An arginine stands out on this site, on a strand that runs into a loop of proline and isoleucine beside a helical face. The target is a mycothiol-dependent maleylpyruvate isomerase metal-binding domain-containing protein from Streptomyces, and the binder is a 91-residue minibinder. Every structure and outcome here is computed, not measured.

Target sequence: MSTTPVTAFAGVIDTIAHLVEAVEEERWSAPTPCTDWNVQQLVDHLVAGQHTFAVAMGAQPPLPAPDPAPEALKKTFRTSAAALVAAFEGPGALERTVRAPIGEVPGAVALHLQTIEHLMHGWDLARAIGQKALFDEATVERETEFARGLTAQLPSGPGAPFAPSRTAPEDAPALDRLAALLGRDITE

Starting binder: MKKEEEKKNLYKNHYKIYLAIEELYANPEDFKKLSEEEKLKFAEEILSLREEAFPNNESVQEYLAKLKKGGYKSADDLLNKLDMIFFFRME

Backbone model:
């Protein structure tokens, strides 16, 4: 049975929230595959994106605290993500034109962007804390196909919006294939 | 000690970035009314905040160069690419 796009996103959120809740005190400062961000900064980036997209969808979520304690991020992540899920569930939300980082798009495209964002950084977070991100395979496959279309429209090379896509074995896990598509080195 | 100050400064810079871009996402119709020059100034402000947060990031420096040399189709195109780089790209 198919899952609605918003339900799929909520499932991805729940998986990430469990990963965030599993972060131990000494791991918040650990490096991630994102060279600019340690674990705490990666989670803060996800919260920032949830806020930004909720605003784009017409919600008025409270601003994240400028200097949150790491343990507070566990609750903040769920609160911020719930506000975004609720915004996507609103009447006409997926058909409404909203401003996203790639320009004016239907809310449904904004939902894809946020789902891809969370899948990609879920991979990053899981690696940084020594765990596995177990997302619904069908959801990962669908978002990978959407991401393939997106990256094909964008310039590549130095200074491009995405790092150059890498190849992955066809028998690699679906999440690894998405990570490689978006420029991650899956061999590490 | 320096490591803790760097963390606090990074969070402050993310907060400034949130405040700067909130207008774009909350009030897109008002943003559309801006002239090309006003939009480019907004792009410059966003890029300056990102440079402050990530002073050695190659993508930030590349987009500063694009802004100066006119290496973009329009201010909207530049802003879209800038936001995509900093929301999605990982190196």
């Amino acid at each position: 049975m198919s899952t609605t796009p918003v339900t799929a996103f909520a499932g991805v959120i729940d998986t990430i929230a469990h990963l965030v809740e599993a972060v131990e005190e000494e791991r918040w400062s650990a490096p991630t595959p994102c060279t600019d961000w340690n674990v705490q900064q990666l989670v803060d980036h996800l919260v920032a994106g949830q806020h930004t997209f909720a605003v784009a969808m017409g919600a008025q979520p409270p601003l994240p605290a400028p200097d949150p304690a790491p343990e507070a991020l566990k609750k903040t992540f769920r609160t911020s993500a719930a506000a975004l899920v609720a915004a996507f569930e609103g009447p006409g939300a997926l058909e409404r034109t909203v401003r996203a980082p790639i320009g004016e798009v239907p809310g449904a495209v904004a939902l894809h962007l946020q789902t891809i964002e969370h899948l990609m950084h879920g991979w990053d977070l899981a690696r940084a804390i020594g765990q596995k991100a177990l997302f619904d395979e069908a959801t990962v496959e669908r978002e990978t196909e959407f991401a393939r279309g997106l990256t094909a429209q964008l310039p590549s090379g130095p200074g491009a919006p995405f790092a150059p896509s890498r190849t992955a074995p066809e028998d690699a896990p679906a999440l690894d294939r998405l990570a490689a598509l978006l420029g991650r080195d899956i061999t590490e | 000690m320096k490591k803790e100050e760097e963390k606090k400064n990074l969070y402050k810079n993310h907060y400034k970035i949130y405040l700067a871009i909130e207008e774009l996402y909350a009030n897109p119709e008002d943003f559309k009314k801006l002239s090309e020059e006003e939009k480019l100034k907004f792009a410059e402000e966003i890029l300056s905040l990102r440079e402050e947060a990530f002073p050695n990031n190659e993508s930030v420096q590349e987009y500063l160069a694009k802004l100066k040399k006119g290496g973009y189709k329009s201010a909207d195109d530049l802003l879209n690419k800038l936001d995509m780089i900093f929301f999605f790209r990982m190196e």

Each candidate is compared with the reference, the best design so far. Edits are always to the binder.

The first candidate combines Y11L, I85Q and M90Q. Bottom line: predicted binding is about the same, so the reference stays. In helix 1, L11 gives up the tyrosine's contacts with target Q40 and D44. Position 85 remains marginal, while Q90, in the tail, gains a hydrogen bond to target R184. Gains and losses may cancel.

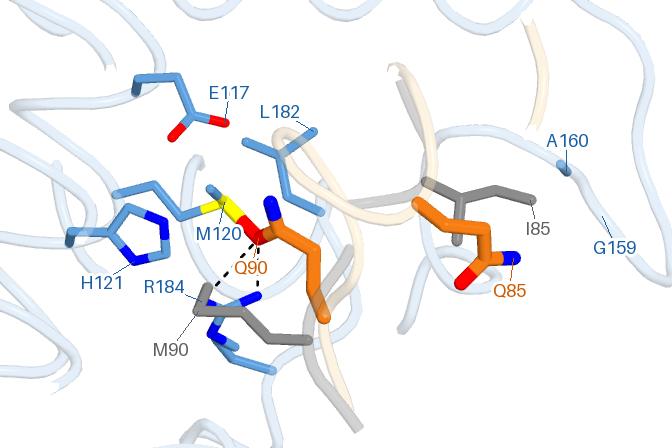
M90Q and I85Q near target G159, A160 and R184, with old side chains gray, new ones orange and target residues blue. Here and below, any dashes link polar atoms that lie close in one sampled model; only those that persist from model to model count as bonds in the text.

From what the model says, N80L likely enhances binding. This helix 5 position trades a hydrogen bond to target R99 for packing against I102. An exposed hydrogen bond competes with water, so covering a nonpolar side chain plausibly pays more. N80L enters the reference.

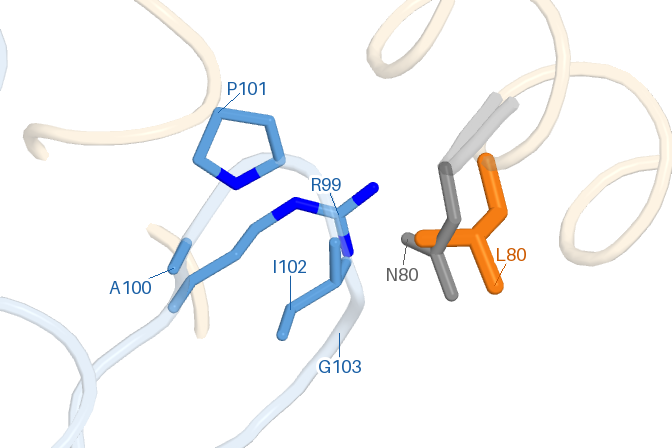
N80L beside target R99, P101 and I102.

The short version for D83E: likely much better binding. Both acids, in helix 5, form a salt bridge with target R99 and pack on P101. Glutamate's extra methylene may let that pairing sit more comfortably, and binder E22 and H14 gain hydrogen bonds to target T52 and H45. The edit is kept.

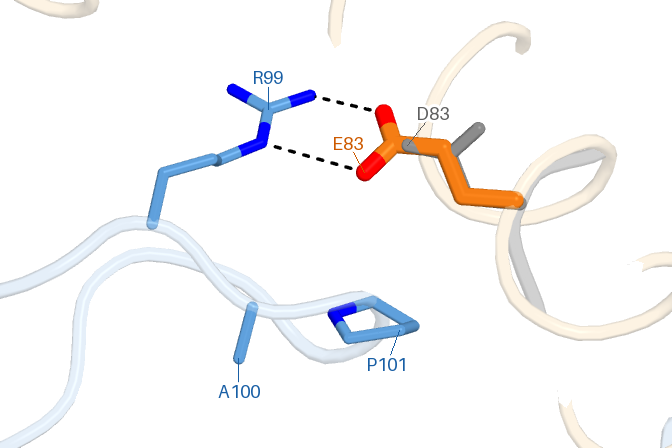
D83E with target R99, A100 and P101.

When Y11L, L24I and L80A are modeled together, the complex is destabilized, and they are dropped. Position 11 shifts from target Q41 to D44, and I24, also in helix 1, still rests on R99. A80 loses the leucine's packing on target I102 and G103. That is a likely cause, though no edit is isolated.

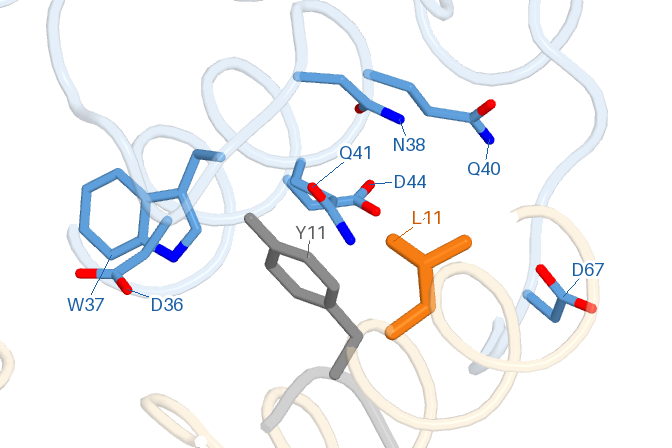
Y11L near target Q40, Q41 and D44.

If I had to sum up the prediction for E83Q, R89G and E91N, it would be much worse. The candidate cannot be placed reliably on the target, so its contacts are unknown. It removes the charges behind two salt bridges, binder E83 to target R99 and binder R89 to target D36, which may outweigh relieving E91's repulsion from D36. The reference stands.

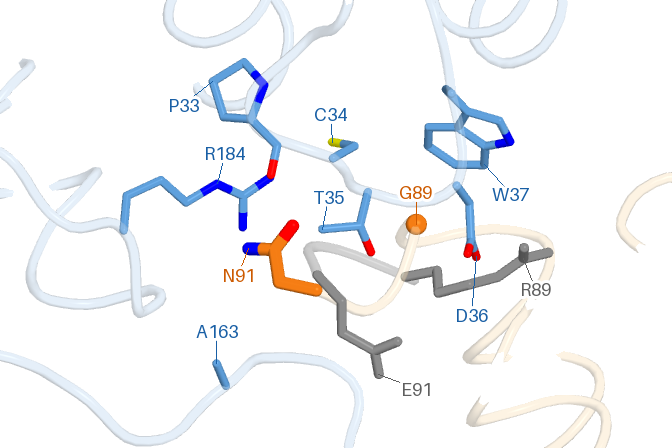
E91N and R89G near target T35, D36 and W37.

Annotation for F86L: predicted to be affinity-neutral, and not adopted. Either side chain at this helix 5 position only grazes target H45, so the ring seems to contribute little.

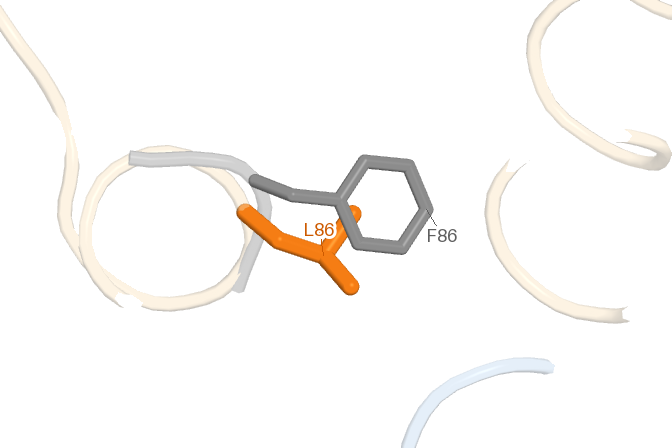
F86L, with no target residue near enough to draw.

Bottom line on L19Y: predicted binding is essentially unaffected, and leucine stays. Both residues pack from helix 1 against target L63, a contact that apparently gains nothing from a larger side chain.

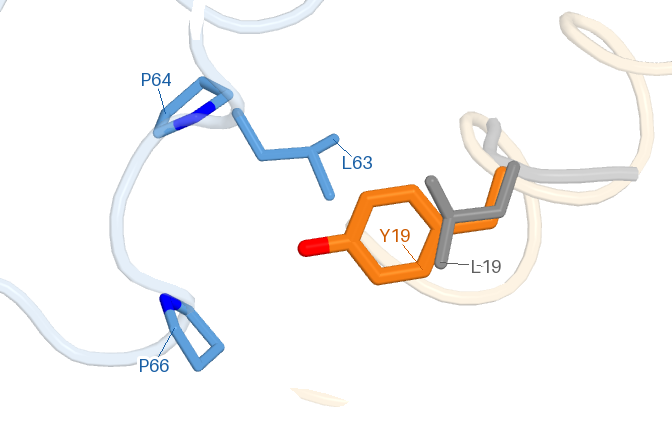
L19Y beside target L63, P64 and P66.

From what the model says, K7P likely has little effect on binding. Neither residue holds a steady target contact. Proline usually disrupts helices, but may be tolerated this early in helix 1. The reference is unchanged.

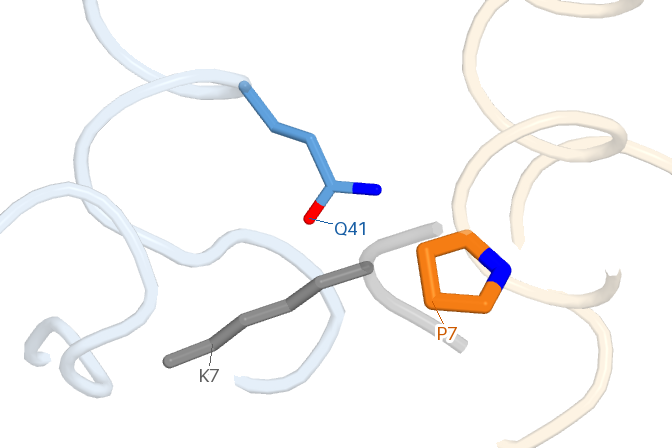
K7P near target Q41, with the old binder laid onto the new pose.

The short version for S59E, L80Q and F87D: likely worse binding. Position 59 in helix 4 stays peripheral, and Q80 swaps packing for a hydrogen bond to the backbone of target I102. D87, in helix 5, keeps a backbone hydrogen bond to target H45 but loses the ring's packing on T52, F53 and P101. Making two nonpolar contacts polar probably costs too much, and the set is discarded.

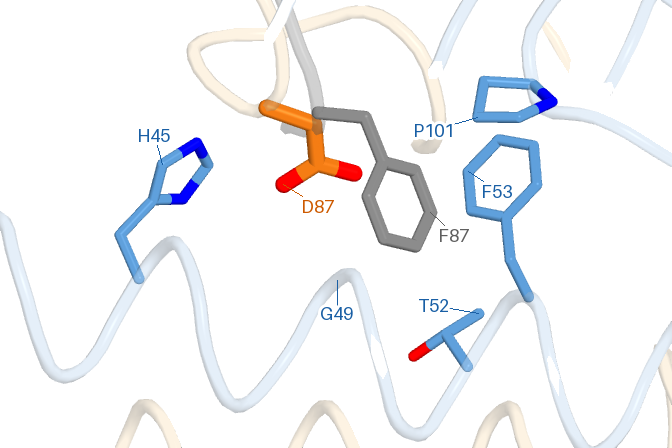
F87D among target H45, T52, F53 and P101.

When F87S is modeled alone, the complex is destabilized. Serine touches only target P101, losing T52, F53 and the backbone bond to H45. Since no charge is added, the missing ring itself appears to matter. F87 stays.

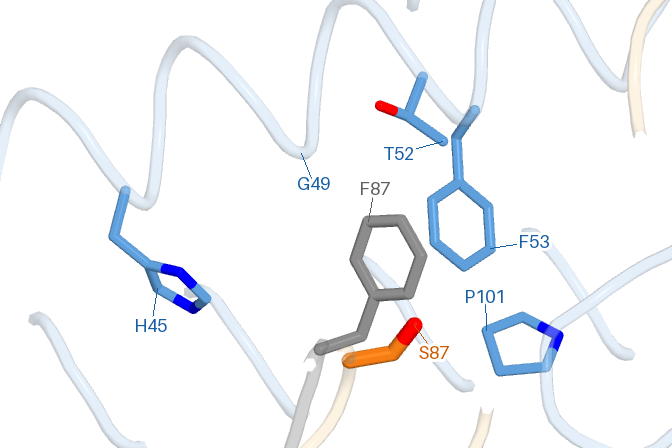
F87S among target H45, T52, F53 and P101.

In a word, the prediction for A26F is worse. The new helix 1 ring packs on target V55, which alanine hardly reaches, but neighboring binder Y25 loses target P101. The added bulk may displace a more useful contact, and alanine is retained.

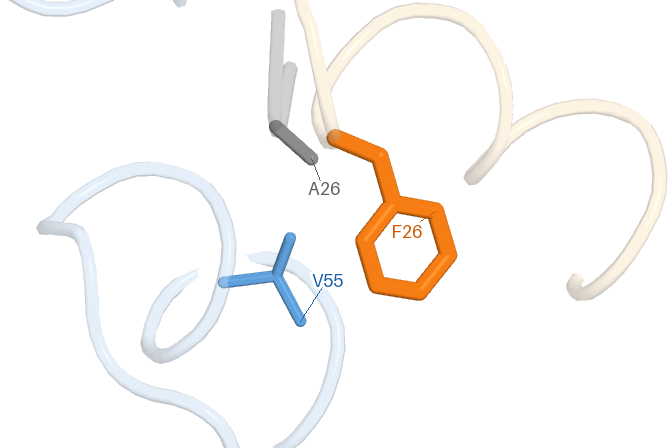
A26F beside target V55.

Annotation for K7T, Y11I and M90Q: predicted to be affinity-enhancing. T7 makes a previously idle position hydrogen-bond to target N38 and pack on Q40 and Q41. I11 moves from Q41 to Q40 and D44. Q90 leaves target M120, F162 and R184 for C34, W37 and a hydrogen bond to H121. M90Q also appeared in a neutral candidate, and the credit cannot be divided. All three join the reference.

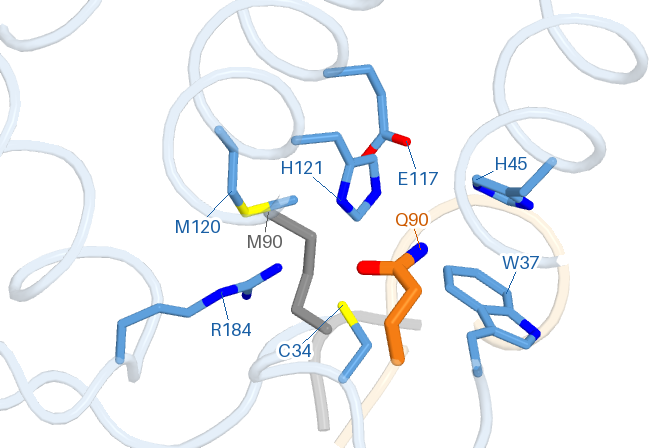
M90Q near target C34, W37, H121 and R184.

Bottom line on L10K, L24I and F88M: improved predicted binding, and all are carried forward. Position 10 in helix 1 still just brushes target Q41, and I24 stays on R99. In the tail, M88 keeps target P101, I102 and F162 but loses the phenylalanine's contacts with L113, E117 and P161. Flexible methionine might fit more easily, but the contacts do not explain the gain.

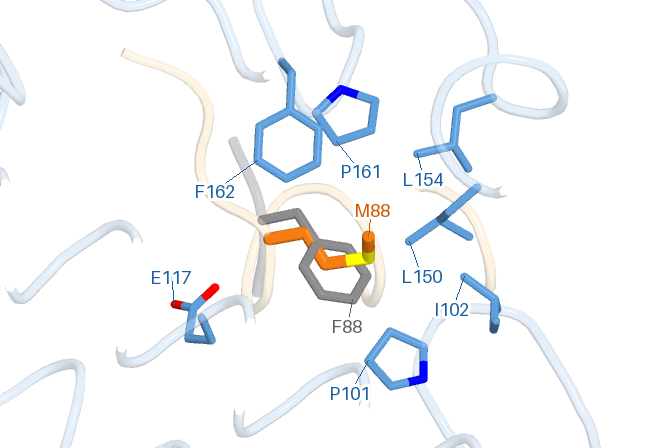
F88M among target P101, I102, E117 and F162.

From what the model says, Y18A, E22T and F42I together likely leave binding about the same. In helix 1, A18 gives up packing on target A48 and H51, while T22 loses H51 but still hydrogen-bonds to T52. Position 42 in helix 3 has no steady target contact either way. New contacts elsewhere, including binder Y25 on target F53, may compensate. The reference holds.

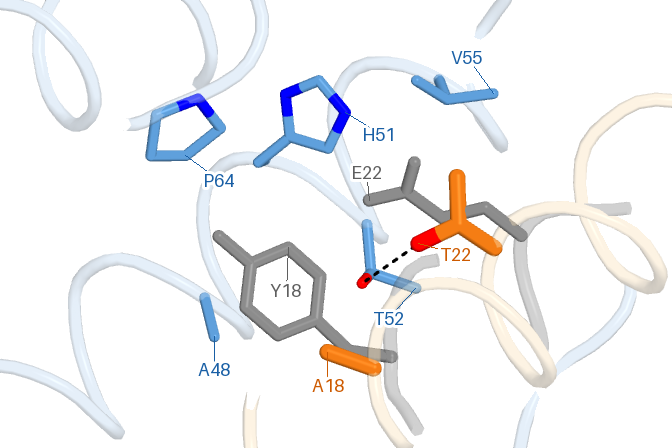
E22T and Y18A facing target A48, H51, T52 and V55.

The short version for K12F, E62D and F87L: likely much worse binding. F12, in helix 1, trades a salt bridge with target D67 for packing on P66. The shorter D62, in helix 4, loses target P158. L87 still touches T52 and P101 and exchanges G49 for F53. Any of these could contribute, and none is kept.

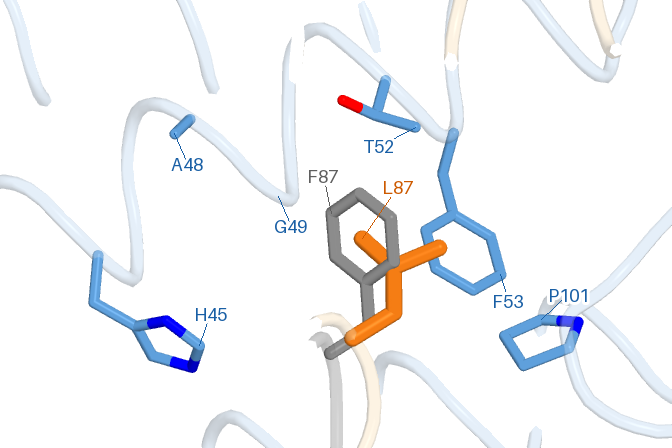
F87L among target G49, T52, F53 and P101.

The best design carries K7T, L10K, Y11I, L24I, N80L, D83E, F88M and M90Q. It is predicted to bind far better than the start, with a confidently modeled interface.

Final binder: MKKEEETKNKIKNHYKIYLAIEEIYANPEDFKKLSEEEKLKFAEEILSLREEAFPNNESVQEYLAKLKKGGYKSADDLLLKLEMIFFMRQE

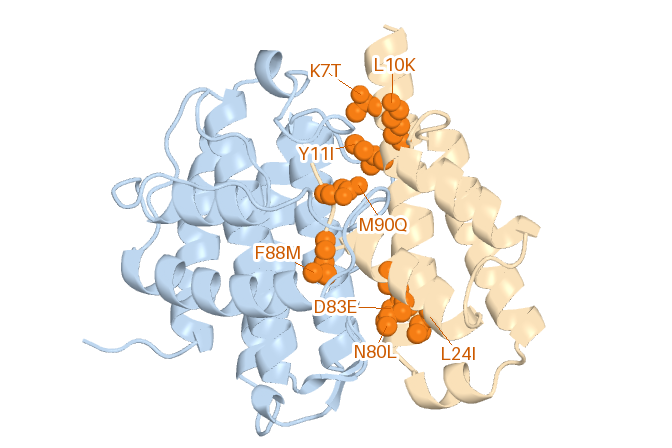
The final complex, target pale blue and binder pale orange, with side chains that differ from the start as orange spheres.

The predictions favor a binder that grips the target's R99 to G103 stretch from helix 5. The clearest preferences are glutamate over aspartate at binder position 83, pairing with target R99, leucine at 80 against I102, and phenylalanine at 87 between T52 and P101. Binder Y25 and M88 add nonpolar packing around P101.

With weaker support, since these edits came in groups, the predictions favor threonine at 7 and isoleucine at 11 near target Q40 and Q41, and positive charges at 12 and 89 facing target D67 and D36. Binder positions 19 and 86 tolerate the hydrophobic swaps tried. They argue against small or polar residues at 80 and 87, a bulky ring at 26, and removing the charges at 83 and 89 together.